Reading a nanobody interface against a DNA-packaging protein, one variant at a time

The target is a DNA-packaging protein from Oscillospiraceae, and the binder is a nanobody whose residues are numbered straight along the chain rather than by an antibody scheme.

Target sequence: MLTVQDLRAYLRLTSDKLDQEIQDTMDAAKLDLASAGMNDVDNALVDMAIKLYARWKFNYADKADQYRRDYQELKAALALVYPQGEEDQNV

Starting nanobody sequence: QVQLVETGGGLVQPGGSLRLSCTASGFTVSNYSITWYRQAPGKQRELVAVILVSEDRENYTDSVRGRFTISRDNTKNMVYLQMNSLKPEDTAVYYCNVEHGFSWGQGTQVTVSS

Co-folded model of the target and the binder:
């Protein structure tokens, strides 16, 4: 399970002063992914997407644009397998 | 013309290994995230592995973690999926694709049978 402490470490922050902002960011990522059909957080690739979203929103290493693209790409790749099989029905 | 071509499939015994290749033409593979998917007969396509633009950021679905390795060879414009310790459950057609959802290729069949 991905935690606020995991994201704090992934963002290389050494104090808990931003933990509420990290939690709010994690919640926002989960809602965005859920709108694309990813409601189950017990998936390592969904966890990776949340990590990328956090680096994007925190402008980690001054590379927010790079992390935004990574997040959007992974979300799109995941969405190809979570829709109700619309791709399969069109074949 | 943008295209991804999958090769390297075959028939293999349980416990065996195969290396799949994804050859890109019409674009530079290092500029995009590349994802391997698989689809078994009668089942939905599933994501297997991803390698992101930020080099060496790869990840896997839980059922293949520790057995499969995705990698990129920028000099050959290719992405690989090394599959070890293969199980009958890995039997599927394997596809690679890129961030903008280019048309699916023909895929490459992997059959794991005792």
């Amino acid at each position: 399970m991905l935690t606020v402490q995991d994201l704090r470490a992934y963002l290389r922050l050494t104090s808990d002063k931003l933990d509420q902002e990290i939690q709010d960011t994690m919640d926002a990522a989960k809602l965005d992914l859920a709108s694309a059909g990813m409601n189950d957080v017990d998936n390592a690739l969904v966890d990776m997407a949340i990590k990328l979203y956090a680096r994007w929103k925190f402008n980690y290493a001054d590379k927010a644009d790079q992390y935004r693209r990574d997040y959007q790409e992974l979300k799109a790749a995941l969405a190809l397998v979570y829709p109700q099989g619309e791709e399969d029905q069109n074949v | 013309q943008v295209q991804l071509v999958e090769t390297g499939g075959g028939l293999v015994q349980p416990g065996g290994s195969l290396r799949l290749s994804c050859t890109a033409s019409g674009f530079t593979v290092s500029n995009y995230s590349i994802t391997w998917y698989r689809q078994a007969p009668g089942k939905q396509r599933e994501l297997v592995a991803v390698i992101l633009v930020s080099e060496d950021r790869e990840n896997y679905t839980d059922s293949v973690r520790g057995r499969f390795t995705i990698s990129r060879d920028n000099t050959k414009n290719m992405v690989y999926l090394q599959m070890n310790s293969l199980k009958p459950e890995d039997t599927a057609v394997y596809y690679c694709n890129v961030e903008h959802g280019f048309s699916w290729g023909q895929g490459t069949q992997v059959t794991v049978s005792s």

Nobody has measured binding here: every structure and every effect described below was computed by a structure prediction model.

The first variant carries Arg57Leu, in CDR2. In the starting design, Arg57 sits close to the target's Arg55, two positive charges near each other. Predicted binding is unchanged, so the starting design remains the best design so far. Leu57 packs against the target's Met48 instead. Relief from the like charges and the new nonpolar contact are both plausible gains, but neither registers in the score.

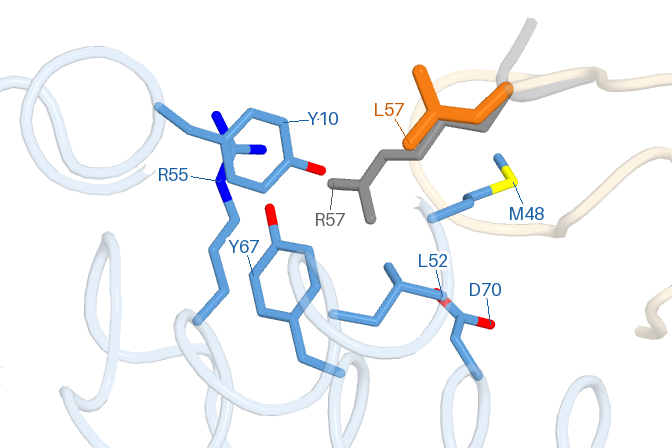
Arg57Leu in close-up, with the old side chain in gray, the new one in orange and target residues including Tyr10, Met48 and Arg55 in blue. These views use one predicted model apiece and draw its polar contacts as dashes; the description keeps to bonds found in a majority of the models.

The next variant pairs Leu52Gly + Ser54Glu, also in CDR2. The binder's Leu52 packs on the target's Met48, Leu52 and Asp70, while Ser54 hydrogen-bonds to Asp70. The variant is far inferior by the score and is dropped. The model no longer places the binder with confidence, so there are no new contacts to interpret. Glycine gives up leucine's nonpolar side chain, and glutamate brings a negative charge towards Asp70; either could hurt, and the pair can't be separated.

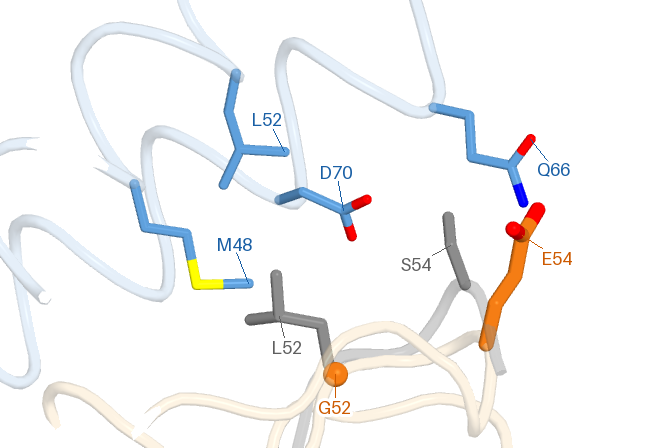
Leu52Gly and Ser54Glu, with the variant laid onto the earlier design's pose, near the target's Met48, Leu52, Gln66 and Asp70.

Asn59Pro comes next, at the far end of CDR2, where Asn59 packs on the target's Leu45 and Met48. The modelled interface neither improves nor deteriorates, and the mutation is not kept. Pro59 touches the same two residues, and the binder's Glu55 gains a hydrogen bond to the target's Tyr10. Proline probably offers enough nonpolar surface to stand in for asparagine here.

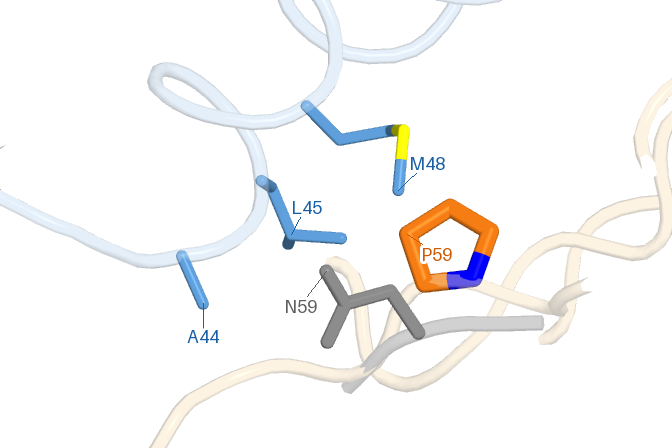
Asn59Pro beside the target's Ala44, Leu45 and Met48.

Another variant returns to position 57 with Arg57Ile, again replacing the arginine that lies near the target's Arg55. It is expected to bind about as well as the best design so far, which stays in place. Ile57 only grazes Met48. Elsewhere, Ser33 loses its backbone hydrogen bond to Glu73, and the binder's Leu52 loses its packing on the target's Met48 and Leu52. Removing the like charges may offset those losses.

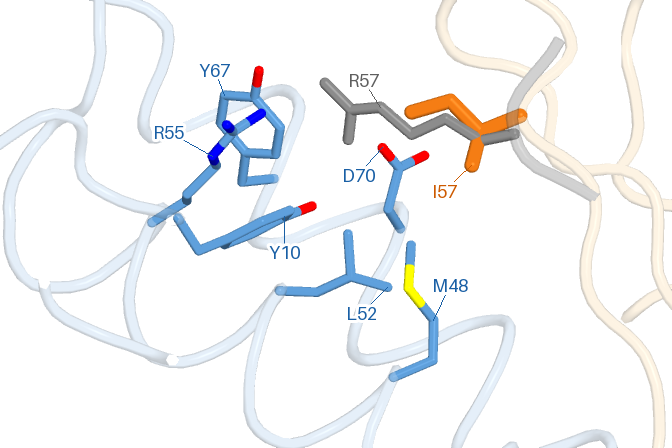
Arg57Ile, with target residues including Met48, Leu52 and Arg55.

Arg57Met tests a longer, more flexible nonpolar side chain at the same spot, still in place of the arginine near Arg55. By the score, it is level with the best design so far and is not carried forward. Met57 packs on both Tyr10 and Met48 of the target. Those contacts suit a nonpolar side chain, yet the prediction gives them no extra credit.

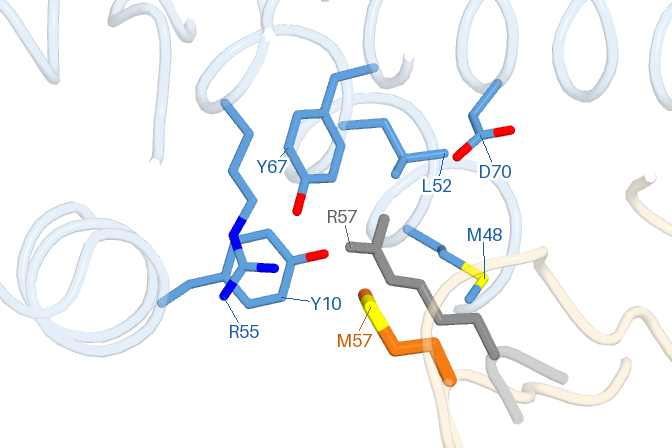
Arg57Met, with target residues including Tyr10, Met48 and Arg55.

In the next variant, Ser54Ile replaces the CDR2 serine that hydrogen-bonds to the target's Asp70. The mutation is predicted to stabilize the complex, and it is carried forward. Ile54 packs on Gln66 and Tyr67, while its backbone hydrogen-bonds to Asp70. The likely benefit is size: isoleucine has far more nonpolar surface than serine to lay against Tyr67.

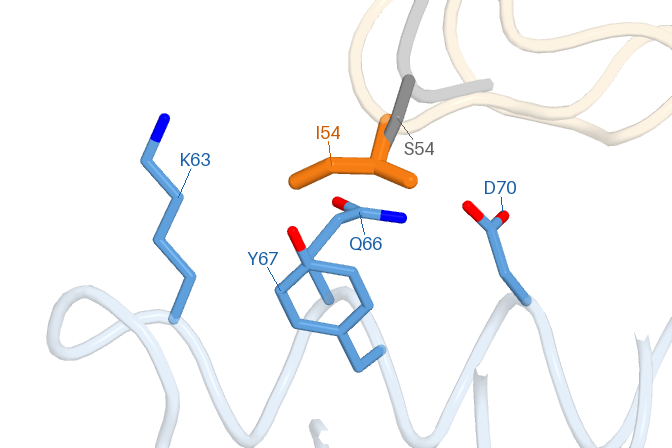
Ser54Ile among the target's Lys63, Gln66, Tyr67 and Asp70.

One position earlier, Val53Ile enlarges a residue that packs on the target's Gln66 and makes a backbone hydrogen bond to Asp70. This variant is expected to be a weaker binder, so Val53 stays. Ile53 keeps the backbone bond but packs on Arg69 rather than Gln66, and Ser33 loses its backbone hydrogen bond to Glu73. The extra bulk may be unwelcome at this spot, even though it was favored next door.

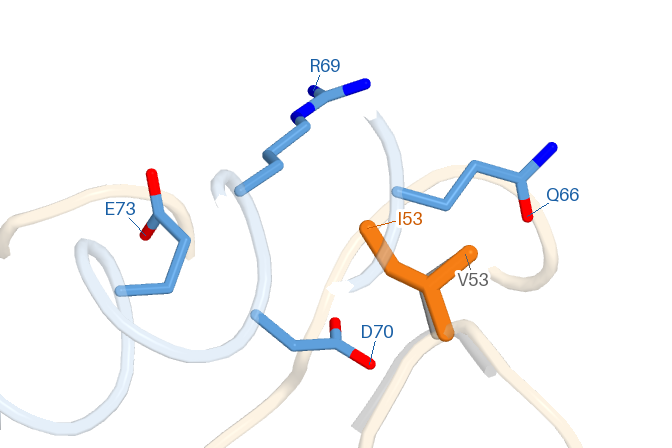
Val53Ile beside the target's Gln66, Arg69, Asp70 and Glu73.

Val50Ile + His100Asp changes two loops at once. Val50, in CDR2, packs on the target's Leu74; His100, in CDR3, has no steady contact with the target. The modelled interface deteriorates, and neither mutation is kept. Ile50 still packs on Leu74, and Asp100 just brushes Ala76. A charged aspartate gains little from a nonpolar alanine, but the drop can't be assigned to either mutation.

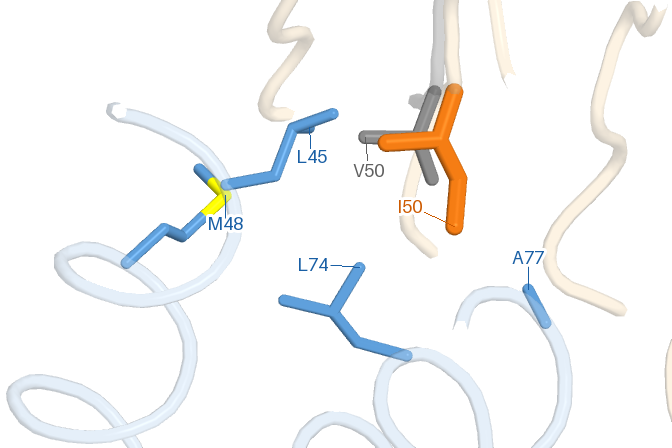
Val50Ile near the target's Leu45, Met48, Leu74 and Ala77.

Ser33Ile + Leu52Tyr puts larger side chains in CDR1 and CDR2. Ser33 hydrogen-bonds to the target's Asp70 and Glu73, with a further backbone bond to Glu73, against which it also packs; the binder's Leu52 packs on Met48, Leu52 and Asp70. The pair is predicted to destabilize the complex and is dropped. Ile33 keeps the backbone bond and packs on Asp70, Glu73 and Leu74, while Tyr52 packs on Met48, Leu52 and Leu74. Meanwhile Arg57 and Asn59 lose their packing on Met48. The added bulk may push neighbors aside, though which mutation matters is unclear.

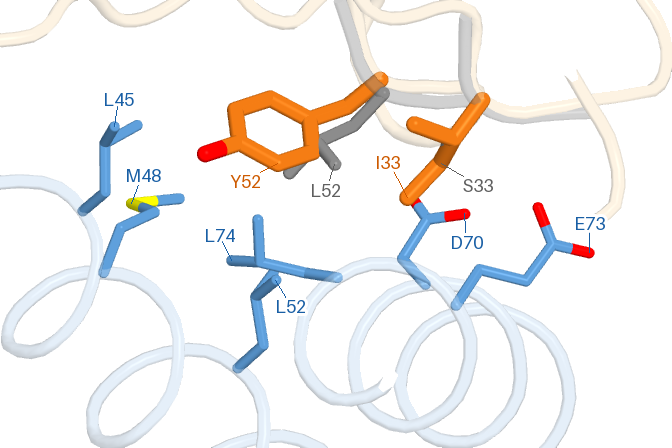
Ser33Ile and Leu52Tyr, with target residues including Met48, Asp70, Glu73 and Leu74.

Val53Ser + Glu99Gln trims a CDR2 side chain and neutralizes a CDR3 one. Val53 packs on Gln66 and holds Asp70 through its backbone. Glu99 lay near the target's Glu73 in the starting design but has no steady contact in the best design so far. The variant is far superior by the score, and both mutations are carried forward. Ser53 keeps the backbone bond, and Gln99 packs on Glu73, Ala76 and Ala77, while Leu47 loses its packing on Leu45 and Arg57 its packing on Met48. A neutral glutamine should sit more easily beside Glu73 than a glutamate, but the two contributions aren't separated.

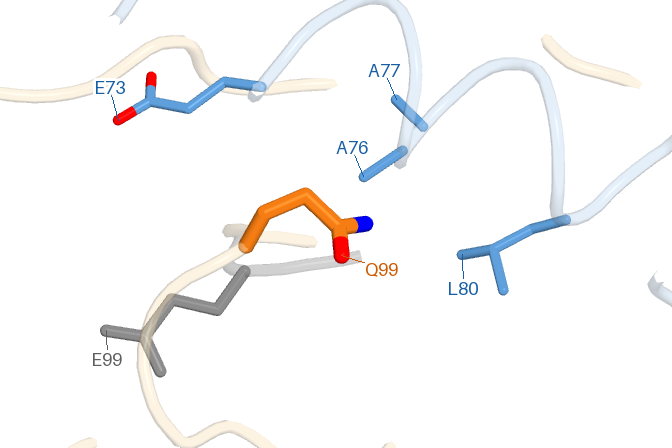
Glu99Gln beside the target's Glu73, Ala76, Ala77 and Leu80.

Asn31Asp + Gln99Glu restores the glutamate in CDR3 and adds an acid in CDR1. Asn31 makes a backbone hydrogen bond to the target's Arg69, and Gln99 packs on Glu73, Ala76 and Ala77. Predicted binding is reduced, so both original residues stay. Asp31 keeps its backbone bond; Glu99 still packs on the two alanines but no longer on Glu73. Repulsion between the two glutamates is a reasonable suspect, although this pair alone doesn't prove it.

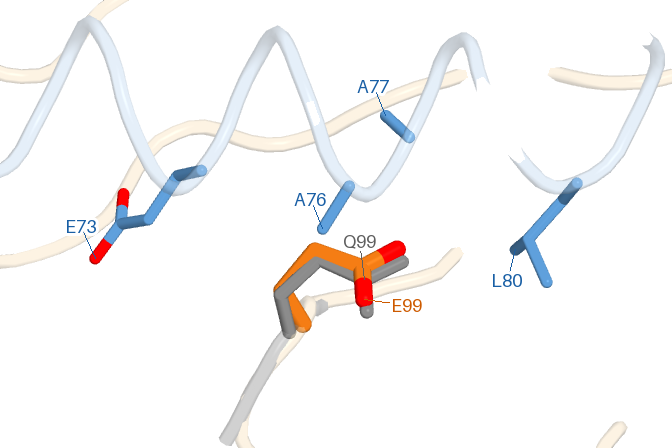
Gln99Glu beside the target's Glu73, Ala76, Ala77 and Leu80.

His100Ser is tried by itself in CDR3, where His100 has no steady contact with the target. Predicted binding is greatly reduced, and His100 stays. Ser100 doesn't make steady contact either, while Thr35 gains packing on Ala77 and Ser53 a hydrogen bond to Asp70. The listed contacts therefore don't explain the large loss.

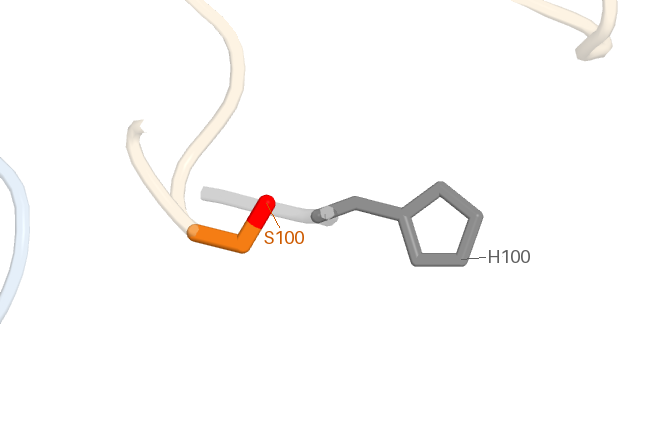
His100Ser, with the old binder laid onto the new pose and no target residue close enough to be drawn.

Leu52Asn isolates a position that has so far changed only in company. The binder's Leu52 packs on the target's Met48, Leu52 and Asp70. The mutation is predicted to destabilize the complex severely, and it is rejected. As with the glycine variant, the model can't settle on a trustworthy placement. Polar asparagine is probably a poor partner for Met48 and the target's Leu52.

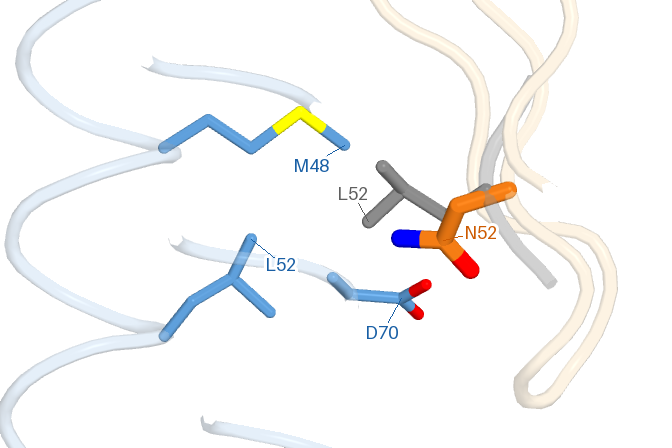
Leu52Asn, with the variant laid onto the earlier design's pose, near the target's Met48, Leu52 and Asp70.

Arg57Leu returns, now in a changed setting: Arg57 hydrogen-bonds to the target's Tyr10. The score again finds no real difference, and the arginine stays. Leu57 makes only slight contact with Tyr10 and Met48, while the binder's Leu47 regains packing on Leu45. Losing a polar contact and gaining a nonpolar one may roughly cancel.

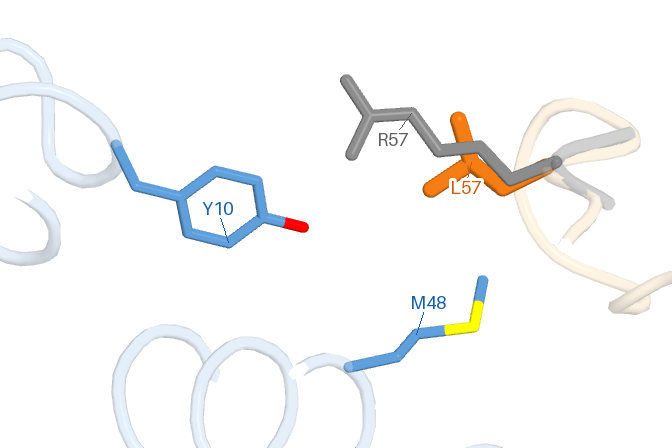
Arg57Leu near the target's Tyr10 and Met48.

Ser33Ala + Arg57Glu shrinks one side chain and reverses the charge of another. Ser33 hydrogen-bonds to Asp70 and Glu73, has a backbone bond to Glu73 and packs on it; Arg57 hydrogen-bonds to Tyr10. The variant is expected to be a stronger binder, and both mutations are carried forward. Ala33 keeps only the backbone bond, Glu57 hydrogen-bonds to Tyr10 and packs on Met48, and Ile54 loses its packing on Asp70. A negative charge may suit the neighborhood of the target's Arg55, though no contact between them is seen and the pair's gain can't be divided.

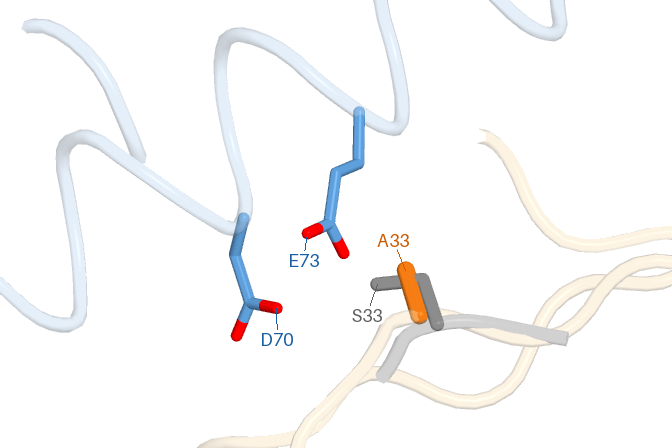
Ser33Ala near the target's Asp70 and Glu73.

Asn31Gln lengthens the CDR1 residue whose backbone hydrogen-bonds to the target's Arg69. Predicted binding is unchanged, and Asn31 stays. Gln31 has no steady contact with the target, which suggests that the lost backbone bond carries little weight in the prediction.

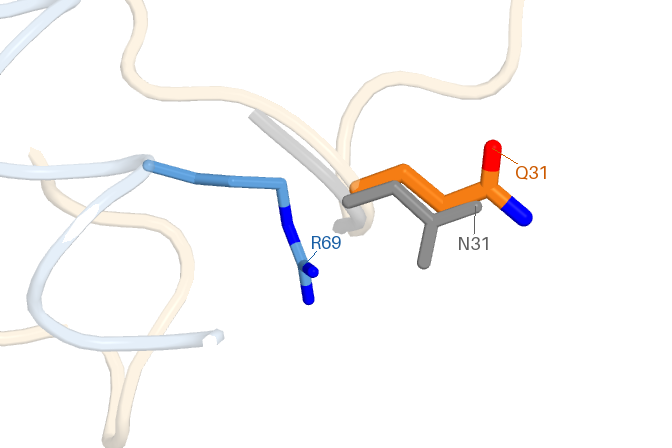
Asn31Gln near the target's Arg69.

Asn31Asp + His100Ser combines two mutations already seen in other settings. Asn31 has its backbone bond to Arg69, and His100 has no steady target contact. The modelled interface deteriorates, and the pair is dropped. Asp31 now only skims Arg69, Ser100 lightly meets Ala76, and Thr35 gains packing on Ala77. Nothing in these contacts clearly accounts for the loss.

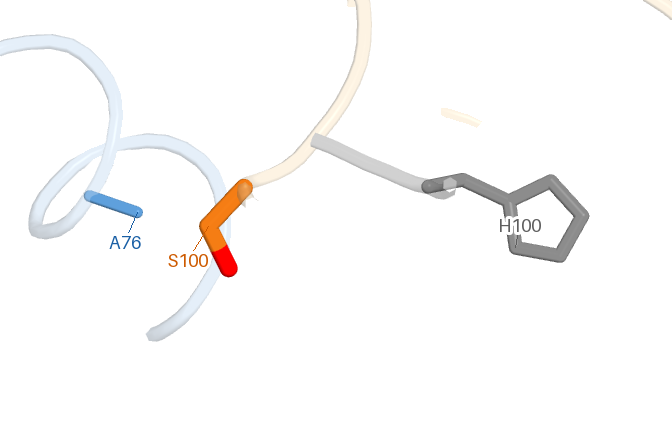
His100Ser, with the old binder laid onto the new pose, near the target's Ala76.

Asn31Asp alone helps to untangle that pair, starting from the same backbone bond to Arg69. It leaves the score essentially where it was and isn't kept. Asp31 retains the backbone bond. An acid near Arg69 might be expected to help, but no gain appears. By comparison, the loss in the preceding pair points towards His100Ser, in line with that mutation's poor result alone.

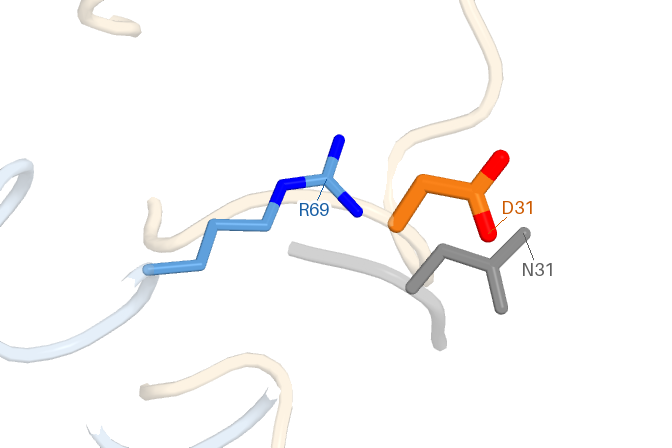
Asn31Asp near the target's Arg69.

Tyr32Lys + Glu58Leu changes CDR1 and CDR2 together. Tyr32 packs on the target's Glu73, and Glu58 makes slight contact with Met48. The variant is far inferior by the score, so both original residues stay. Lys32 hardly meets Glu73, Leu58 touches Met48 as lightly as before, and Gln99 loses its packing on Ala77. Lysine's opposite charge evidently doesn't make up for the lost tyrosine packing in the model, though Glu58Leu may share the blame.

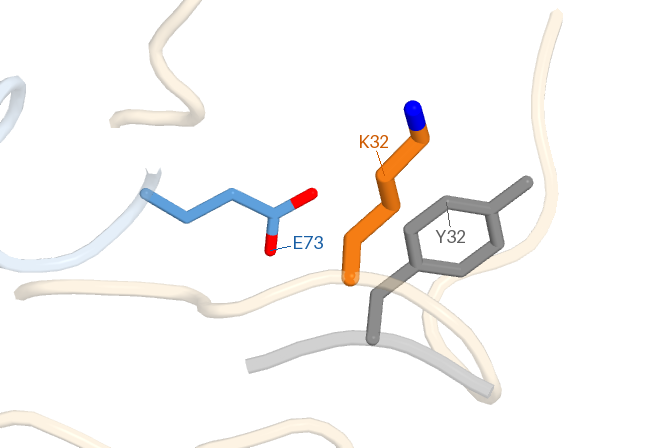
Tyr32Lys near the target's Glu73.

The best design overall is therefore the one that gained Ser33Ala + Arg57Glu on top of Ser54Ile and Val53Ser + Glu99Gln. It is far superior to the starting design by the score, and its modelled interface is confident.

Final nanobody sequence: QVQLVETGGGLVQPGGSLRLSCTASGFTVSNYAITWYRQAPGKQRELVAVILSIEDEENYTDSVRGRFTISRDNTKNMVYLQMNSLKPEDTAVYYCNVQHGFSWGQGTQVTVSS

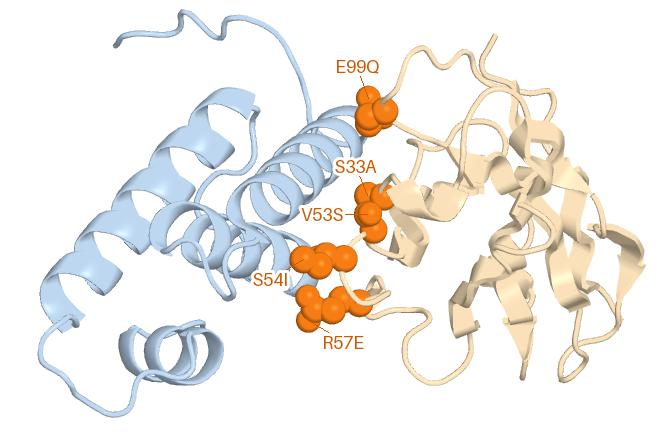
The whole final complex, with the target in pale blue, the binder in pale orange and the side chains that differ from the start as orange spheres.

What does this target want from a binder? The predictions favor nonpolar side chains at the center of CDR2. Position 52 needs leucine against Met48 and the target's Leu52: asparagine alone is heavily penalized, and glycine and tyrosine fare badly in pairs. Position 54 favors isoleucine, packed against Lys63, Gln66 and Tyr67 in the final model. Position 53 is different: isoleucine is worse than valine, and serine is accepted as part of a strongly favorable pair, its backbone still bonded to Asp70.

Around the acidic Glu73, the predictions favor a neutral glutamine at position 99 over glutamate, although each comparison involved a second mutation. Tyrosine at 32 looks worth keeping, with the same caution about lysine's paired test. At 33, alanine appears in a favorable pair and isoleucine in an unfavorable one, so small is the safer choice.

Some positions are forgiving. Position 57 accepts leucine, isoleucine or methionine without a change in score, and glutamate arrived there in a favorable pair. Asparagine, aspartate and glutamine are near equals at 31, and proline matches asparagine at 59. His100 should be left alone, even though its contacts don't show why. Tyr37, Leu47 and Trp104, in the framework, also pack on the target, against residues such as Leu45, Ala77 and Leu80, but they were never varied, so their importance is still only a reading of the model.